A tyrosine in a long loop, flanked by valines and followed by a run of prolines, marks this binding site. The target is a DUF4397 domain-containing protein from Bacteroidota, possibly one domain of a longer chain.

Target sequence: MKFTNISFVLVAVLSISCKKVYEVNPNVEPKPAKLSVFNACTDCGAVSFYLGTKKFLDKDIDFMTELGYQDFPTNKMELSFSTKGSTTAIAKKEITLSEQGNYTAFVAGTKANPSIMVYNDDLSKPSPKFAHIRFANFMVENKGLNLYLQGQNTPLFSQTGFAGVQTFEAITPGSNYTFVVKDASNDSLLFQLEKVSIATGRIYTLVAKGSLKGTGNQKASLALVTNK

The starting design is an 87-residue helical minibinder: GWERRLERLVRRGVRRFLAAGSPQFERKARIMRMYYLSFLVEVDNQIKGMSRREQRRFKRREFRQQYRQMRRMYRLWLRQLRRAQRQ

Predicted starting complex, target first:
Amino acid sequence: MKFTNISFVLVAVLSISCKKVYEVNPNVEPKPAKLSVFNACTDCGAVSFYLGTKKFLDKDIDFMTELGYQDFPTNKMELSFSTKGSTTAIAKKEITLSEQGNYTAFVAGTKANPSIMVYNDDLSKPSPKFAHIRFANFMVENKGLNLYLQGQNTPLFSQTGFAGVQTFEAITPGSNYTFVVKDASNDSLLFQLEKVSIATGRIYTLVAKGSLKGTGNQKASLALVTNK
Amino acid sequence: GWERRLERLVRRGVRRFLAAGSPQFERKARIMRMYYLSFLVEVDNQIKGMSRREQRRFKRREFRQQYRQMRRMYRLWLRQLRRAQRQ
């Protein structure tokens, strides 16, 4: 048992070292992504959000509401949603989010035909005298939409089809704005959102959701989401 | 099992560090939660294609190892919290 056997034993010892699935180092701070979730599924009711097999939070996400930005893993993962009280996923999506990126996941469609759609959010700070705004179309009907600020002849956003999420644009701050949604094909008025305040330095998403044939809270309408 | 022990450790640590009410310990709570979630995601990725018996053996080993690592980090940061509270 001389030099050769000692070398073999050292190699054998190193060979039996267990590799960790995920190393924890208290001197290294993880650089997560940020993910917000918006429930745009008109008839799903509240949904439960999962990372793989683990429910992400002890909360459910009601229709027309969001889970604001949360720290999220950047390794490859499967997102899934179920209706409240069910363990059966209604939609699943594999994703990989970039470190320090900002994202919104929409639960889209209907209970019969649901999906998860994930978008990058450019949360760059607006110029000092402006806000940022974008338009997202999750109304269940397959129509292109134009979004107007009332009193303007040119749309802020045009030809936005189902699951279309436009890039952010600058908007002048103000109070008492009315946003008007028209059918892009024939310019007919579909619905509007009145008495909207847009604050300097804030970032917003206007979400079209629901159904033109819906009733109550399922009626086609706009929701204003404050991203930042 | 080890899965439940890890979850309880993380819940306790996050709650305690958030209750400290300072930005540095709120950050530690977020870091602790992120290590836990990233680990869960990676376990799910790696068990794909394993038999149920292989999955159980793999999970038991990996959750135990993760628990030990995260308990060490938790104890380190708890000492820091207690020192900060004495000053």
């Amino acid at each position: 048992m001389k030099f050769t056997n000692i070398s073999f034993v050292l190699v054998a010892v190193l060979s039996i070292s267990c590799k960790k699935v995920y190393e924890v180092n208290p001197n290294v701070e993880p650089k997560p992504a940020k993910l917000s979730v918006f429930n745009a599924c008109t008839d799903c009711g509240a949904v439960s959000f999962y990372l793989g097999t683990k429910k992400f939070l002890d909360k459910d996400i009601d229709f027309m509401t969001e889970l604001g930005y949360q720290d999220f893993p950047t390794n490859k993962m499967e997102l899934s949603f179920s209706t409240k009280g069910s363990t059966t996923a209604i939609a699943k999506k594999e994703i990989t989010l970039s470190e320090q990126g900002n994202y919104t996941a929409f639960v889209a469609g209907t209970k019969a035909n649901p999906s998860i759609m994930v978008y990058n959010d450019d949360l760059s700070k607006p110029s000092p005298k402006f806000a940022h705004i974008r338009f997202a179309n999750f109304m269940v009907e397959n129509k292109g939409l134009n979004l107007y600020l009332q009193g303007q002849n040119t749309p802020l956003f045009s030809q936005t089809g189902f699951a279309g999420v436009q890039t952010f644009e600058a908007i002048t701050p103000g109070s008492n704005y009315t946003f008007v949604v028209k059918d892009a094909s024939n310019d007919s008025l579909l619905f509007q959102l009145e008495k909207v305040s847009i604050a300097t330095g804030r970032i917003y998403t206007l979400v079209a959701k629901g159904s033109l044939k819906g009733t109550g809270n399922q009626k086609a309408s706009l929701a204003l989401v404050t991203n930042k | 099992g080890w899965e439940r022990r890890l979850e309880r450790l993380v819940r306790r640590g996050v709650r305690r560090f958030l209750a400290a009410g300072s930005p540095q310990f709120e950050r530690k709570a977020r870091i602790m939660r992120m290590y836990y979630l990233s680990f869960l995601v990676e376990v799910d990725n790696q068990i794909k294609g394993m038999s149920r018996r292989e999955q159980r053996r793999f999970k038991r080993r990996e959750f135990r190892q993760q628990y030990r690592q995260m308990r060490r980090m938790y104890r380190l940061w708890l000492r820091q919290l207690r020192r900060a509270q004495r000053q």

The binder's second and third helices meet the target loop around that tyrosine, Tyr22. The second also reaches target Leu51, Phe56, Pro73 and Met77. All structures and binding changes here are computed by a predictive model, and none is measured experimentally. Each variant is built on and compared with the baseline, the best design so far. Replacements are always in the binder.

The first variant changes aspartate 44 to histidine, in the second helix, and predicted binding is about the same. The aspartate only grazes target Gly52 and Thr53. The ring settles against Gly52, apparently too peripheral a contact to matter.

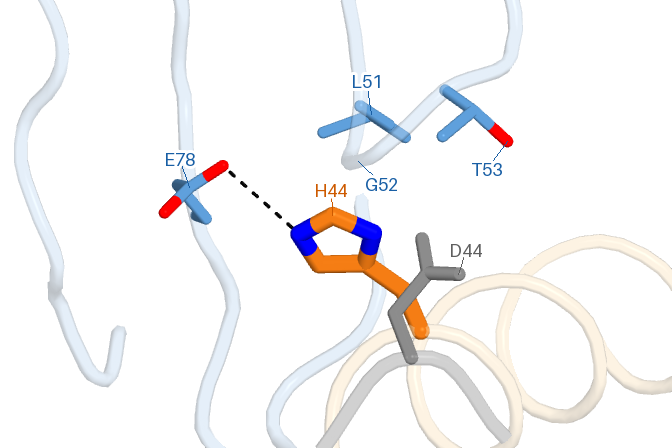
Aspartate 44 to histidine near target Gly52 and Thr53, with the old side chain gray, the new one orange and target residues blue. These views use one predicted model apiece and draw its polar contacts as dashes; the text follows the consensus of the predictions, so the two can differ.

Changing valine 41 to serine and glutamine 69 to tryptophan is predicted to impair binding severely. The valine, in the second helix, packs against target Leu51, Asn75 and Met77, and the small polar serine retains only Met77. The glutamine, in the third helix, hydrogen-bonds to the target backbone at Tyr22 and Val24, and the bulky tryptophan makes neither bond. Either loss could be responsible.

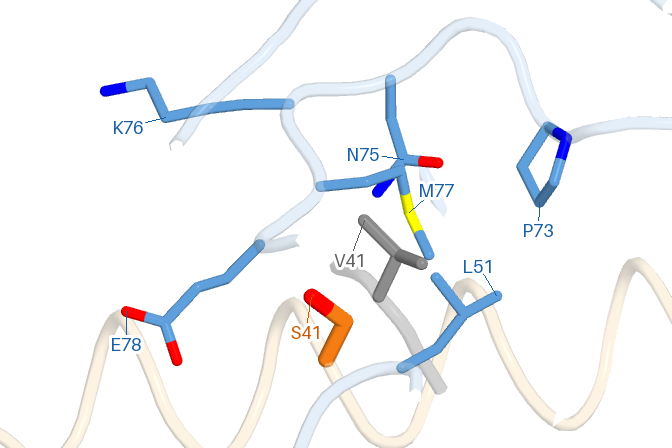
Valine 41 to serine, with target Leu51, Asn75 and Met77.

With tyrosine 36 to glutamate and arginine 61 to lysine, predicted binding hardly moves. The old side chains just brush target Lys54 and Cys18, respectively, and the new ones make no lasting contact, so there seems to be little to lose.

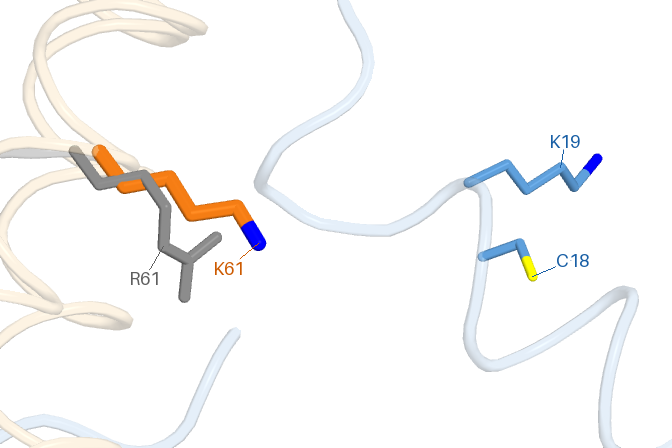
Arginine 61 to lysine near target Cys18 and Lys19.

The pairing of leucine 37 to isoleucine with valine 41 to leucine is predicted to diminish binding. Isoleucine keeps target Pro73 but loses Phe56, while the new leucine trades target Leu51 for Pro73. Both replacements remain hydrophobic, which suggests that shape matters on this patch.

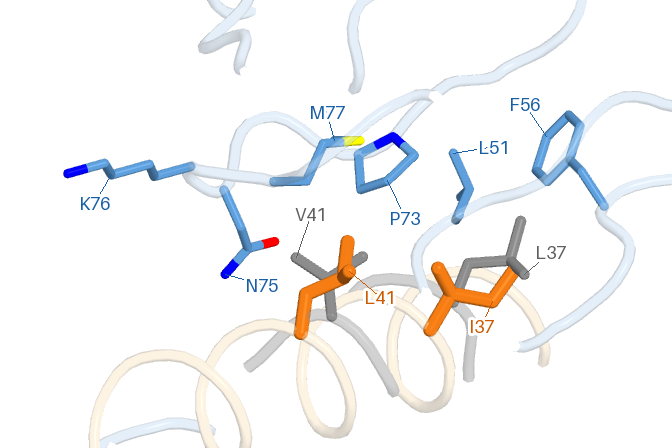
Leucine 37 to isoleucine and valine 41 to leucine, with target Leu51, Phe56, Pro73 and Met77.

Next, arginine 11 to glutamate and leucine 40 to glutamine are together predicted to impair binding greatly. Position 11, in the first helix, has no stable target contact before or after, and glutamine lies against target Lys54 as leucine did. However, the binder shifts on the target, and its Glu7 loses a salt bridge to Lys54 while its Asp44 gains one. The local contacts do not explain the shift.

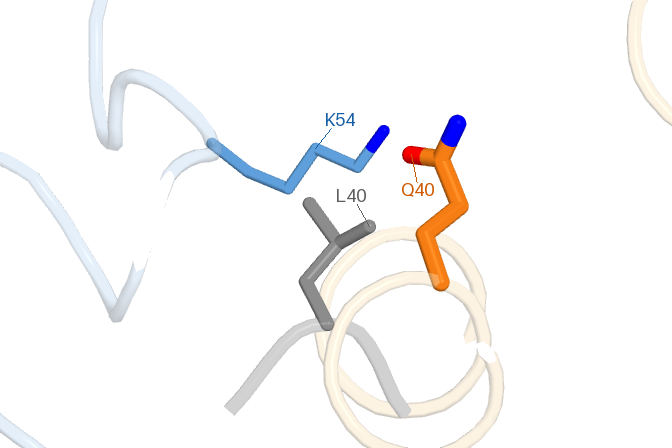
Leucine 40 to glutamine beside target Lys54.

A variant with tyrosine 35 to histidine and methionine 73 to leucine is predicted to improve binding. Histidine keeps the tyrosine's packing on target Tyr22, Val24 and Pro30, and exchanges backbone hydrogen bonds at target Asn25 and Val28 for a bond to Tyr22. Leucine covers target Val24 and Pro26 as methionine did, with a less flexible side chain. Either may help, and both enter the baseline.

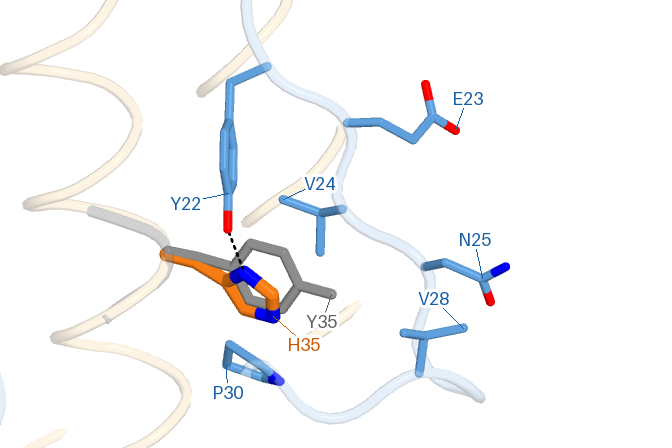
Tyrosine 35 to histidine, with target Tyr22, Val24 and Pro30.

Glutamate 42 to aspartate, combined with glutamate 62 to glutamine, leaves predicted binding essentially unchanged. Aspartate preserves the packing on target Val21 and the hydrogen bond to target Asn75. Glutamine, in the third helix, keeps a bond to the Val21 backbone and adds one at target Lys19. Neither replacement is retained here.

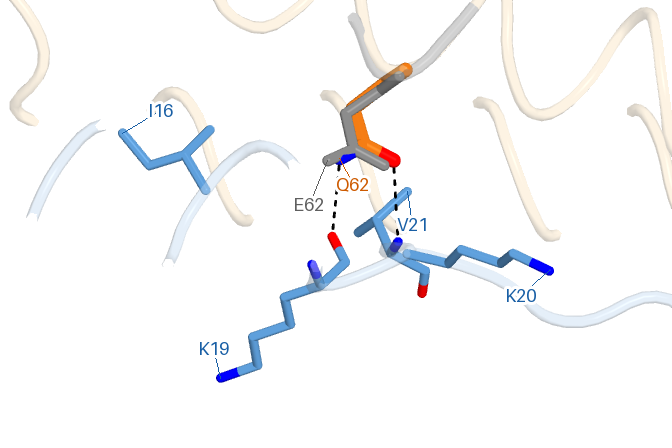
Glutamate 62 to glutamine beside target Lys19 and Val21.

Replacing histidine 35 with asparagine and phenylalanine 39 with arginine makes little difference to predicted binding. Asparagine touches only target Val24, and arginine keeps target Tyr22 but loses Val21. New contacts elsewhere, including a salt bridge from binder Arg30 to target Glu29, may compensate.

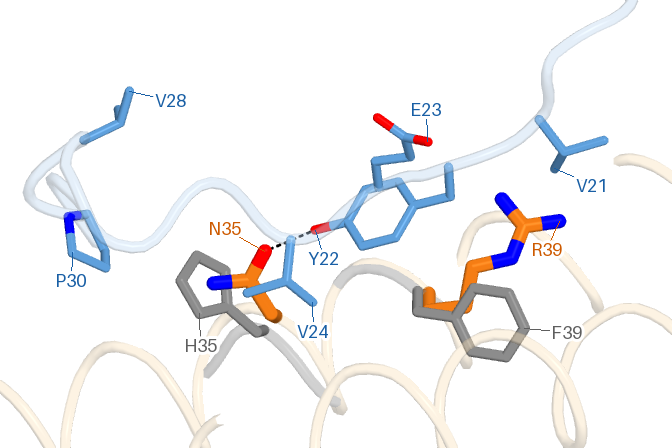
Histidine 35 to asparagine and phenylalanine 39 to arginine, with target Val21, Tyr22 and Val24.

On its own, leucine 73 to lysine is predicted to impair binding. Lysine still reaches target Pro26 but leaves Val24, and binder His35 loses its bond to target Tyr22. A charged side chain probably suits this nonpolar surface poorly.

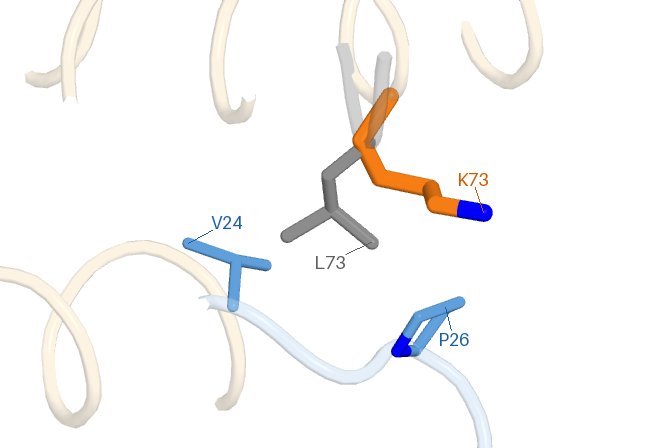
Leucine 73 to lysine, with target Val24 and Pro26.

Serine 38 to asparagine, together with glutamate 62 to glutamine, is predicted to boost binding. The serine rests on target Tyr22 and bonds through its backbone to target Asn75. Asparagine gives up that bond and forms one to Tyr22 itself. Glutamine again bonds to the target backbone at Lys19 and Val21. Its earlier neutral showing hints that asparagine matters more, but neither is tested alone. Both are carried forward.

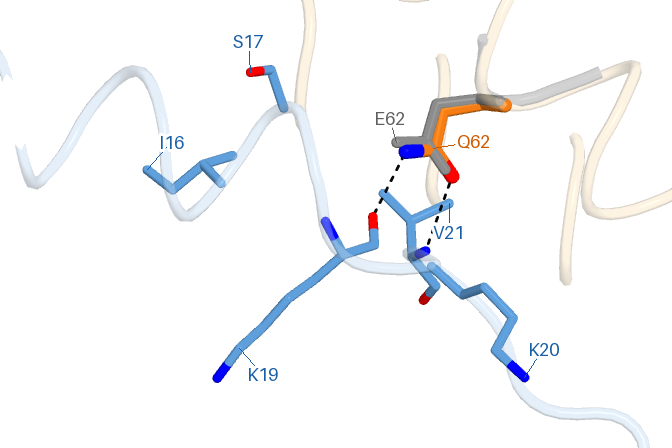
Glutamate 62 to glutamine, with target Lys19, Lys20 and Val21.

The combination of phenylalanine 39 to tyrosine and valine 41 to leucine is predicted to diminish binding. Tyrosine keeps the contacts with target Val21 and Tyr22, while leucine loses target Asn75, and binder Asn45 loses its bond to the backbone of target Lys76. Both variants with leucine at 41 fall behind, which suggests it is too large, though each has a second replacement.

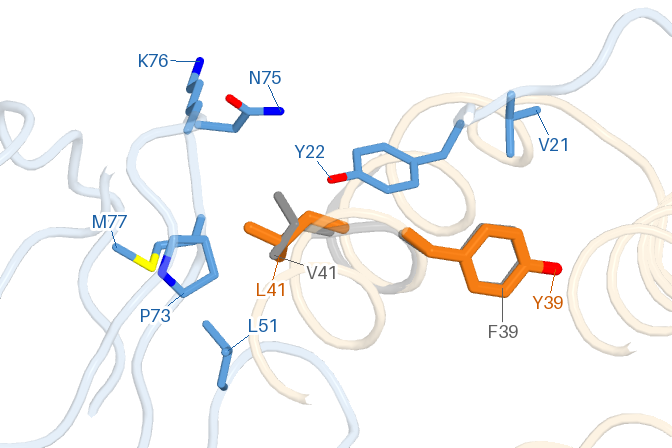
Phenylalanine 39 to tyrosine and valine 41 to leucine, with target Val21, Tyr22, Leu51 and Asn75.

Taken alone, phenylalanine 39 to arginine is predicted to impair binding sharply. Contact with target Val21 disappears, as does the bond from binder Asn38 to target Tyr22. The earlier baseline, which tolerated this arginine in a pair, had no Asn38 bond to lose, and that may be part of the difference.

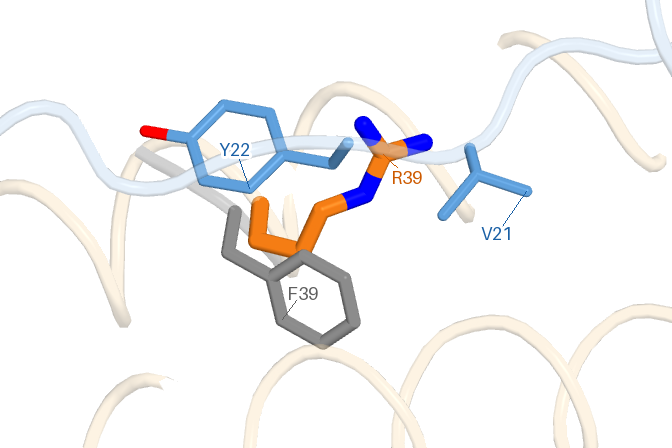
Phenylalanine 39 to arginine beside target Val21 and Tyr22.

Histidine 35 to asparagine, as a single replacement, is predicted to diminish binding greatly. Asparagine still touches target Tyr22 and Val24 but loses the hydrogen bond to Tyr22 and the packing on target Pro30. The ring seems to supply both reach and a polar partner. Yet the earlier pair lost these contacts at no evident cost, so their value appears to depend on the surrounding sequence.

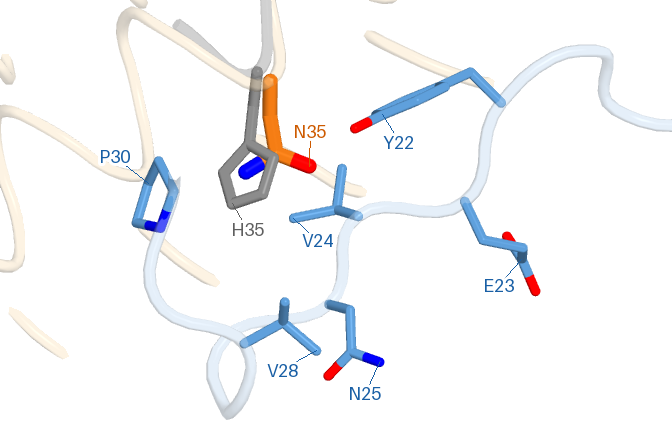
Histidine 35 to asparagine, with target Tyr22, Val24 and Pro30.

Lengthening aspartate 44 to glutamate has no clear effect on predicted binding. Glutamate packs on target Gly52 and Thr53 and hydrogen-bonds to Thr53. As with histidine here, extra contact at the rim seems to be worth little.

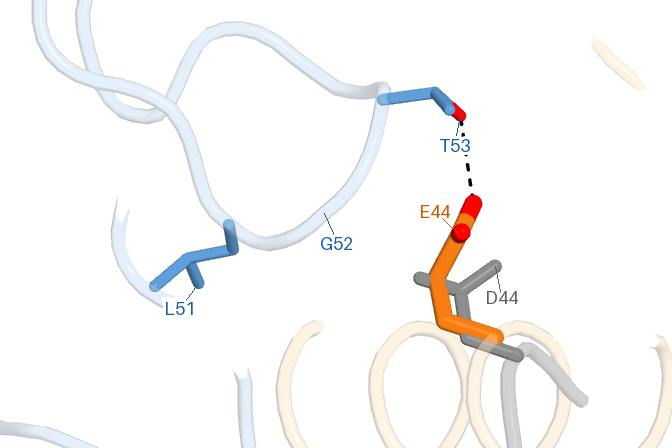
Aspartate 44 to glutamate near target Gly52 and Thr53.

Changing phenylalanine 39 to leucine is predicted to impair binding markedly. Leucine keeps target Tyr22 but misses Val21, and binder Gln69 loses its bond to the Tyr22 backbone. On this baseline, hydrophobicity alone appears insufficient, perhaps because it takes a broad ring to span both residues.

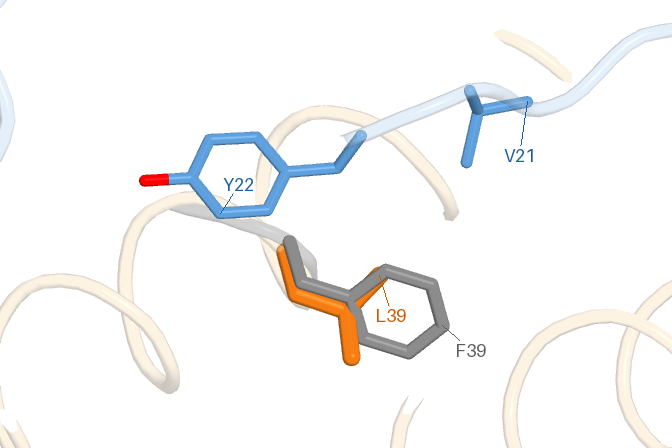
Phenylalanine 39 to leucine, with target Val21 and Tyr22.

Introducing histidine 35 to arginine and glutamine 69 to arginine is predicted to diminish binding drastically. Binder Arg35 leaves target Tyr22, Val24 and Pro30 for Pro26, and binder Arg69 makes neither of the glutamine's backbone bonds. Binder Asn38 also loses its bond to Tyr22. The long charged side chains probably fit the loop badly, though their effects cannot be separated.

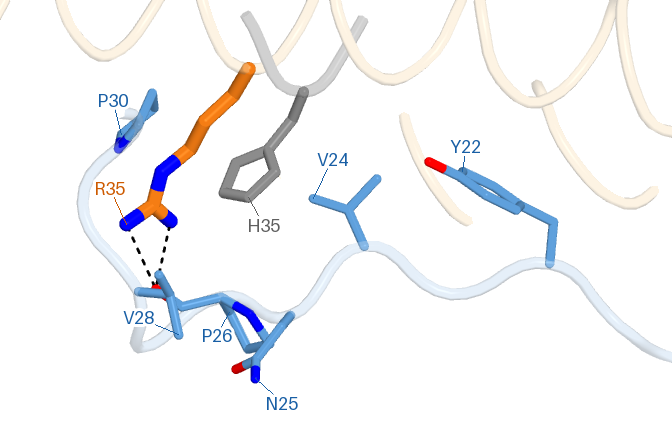
Histidine 35 to arginine, with target Tyr22, Val24, Pro26 and Pro30.

Methionine 34 to leucine, in the second helix, is predicted to improve binding. Leucine keeps the packing on target Pro30, Pro32, Phe72 and Pro73 and drops only Asp71, while nearby binder Leu37 regains target Leu51 and Phe56. The more compact side chain may seat the helix better among these rings. This replacement is kept.

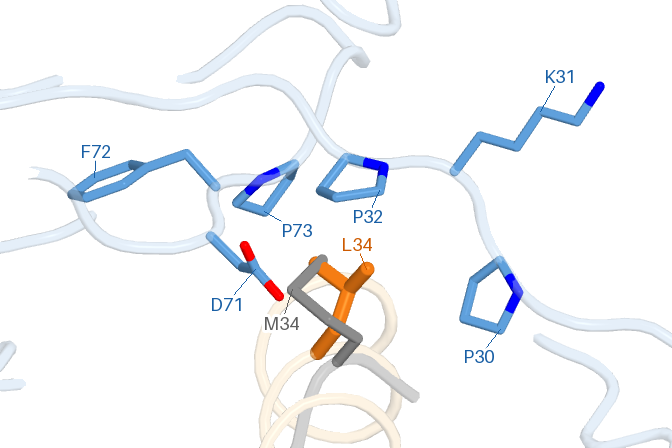
Methionine 34 to leucine, with target Pro30, Pro32, Phe72 and Pro73.

That variant is the best design overall. It carries Leu34, His35, Asn38, Gln62 and Leu73, has a confidently modelled interface, and is predicted to bind far better than the starting design.

Final sequence: GWERRLERLVRRGVRRFLAAGSPQFERKARIMRLHYLNFLVEVDNQIKGMSRREQRRFKRRQFRQQYRQMRRLYRLWLRQLRRAQRQ

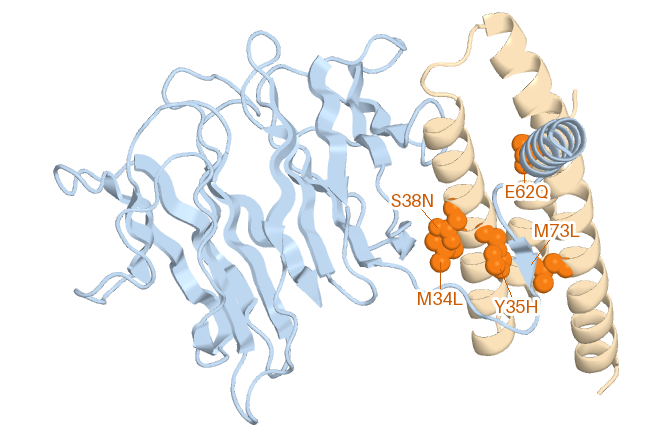
The final complex, with the target pale blue, the binder pale orange and the side chains that differ from the start as orange spheres.

The predictions favor a binder that surrounds target Tyr22, with histidine at 35 and asparagine at 38 as hydrogen-bond partners and phenylalanine at 39 bridging to target Val21. Glutamines at 62 and 69 bond to the loop's backbone, though neither is tested in isolation. Nonpolar surfaces call for closely fitted aliphatic side chains: leucine at 34 among the target's prolines and Phe72, leucine at 73 over target Val24 and Pro26, and probably leucine at 37 and valine at 41 beside target Leu51. Rim positions 36, 44 and 61 appear tolerant but offer little gain. In the final design's setting, the predictions argue against giving up the rings at 35 and 39, resizing position 41, putting bulk at 69 or placing a charge at 73.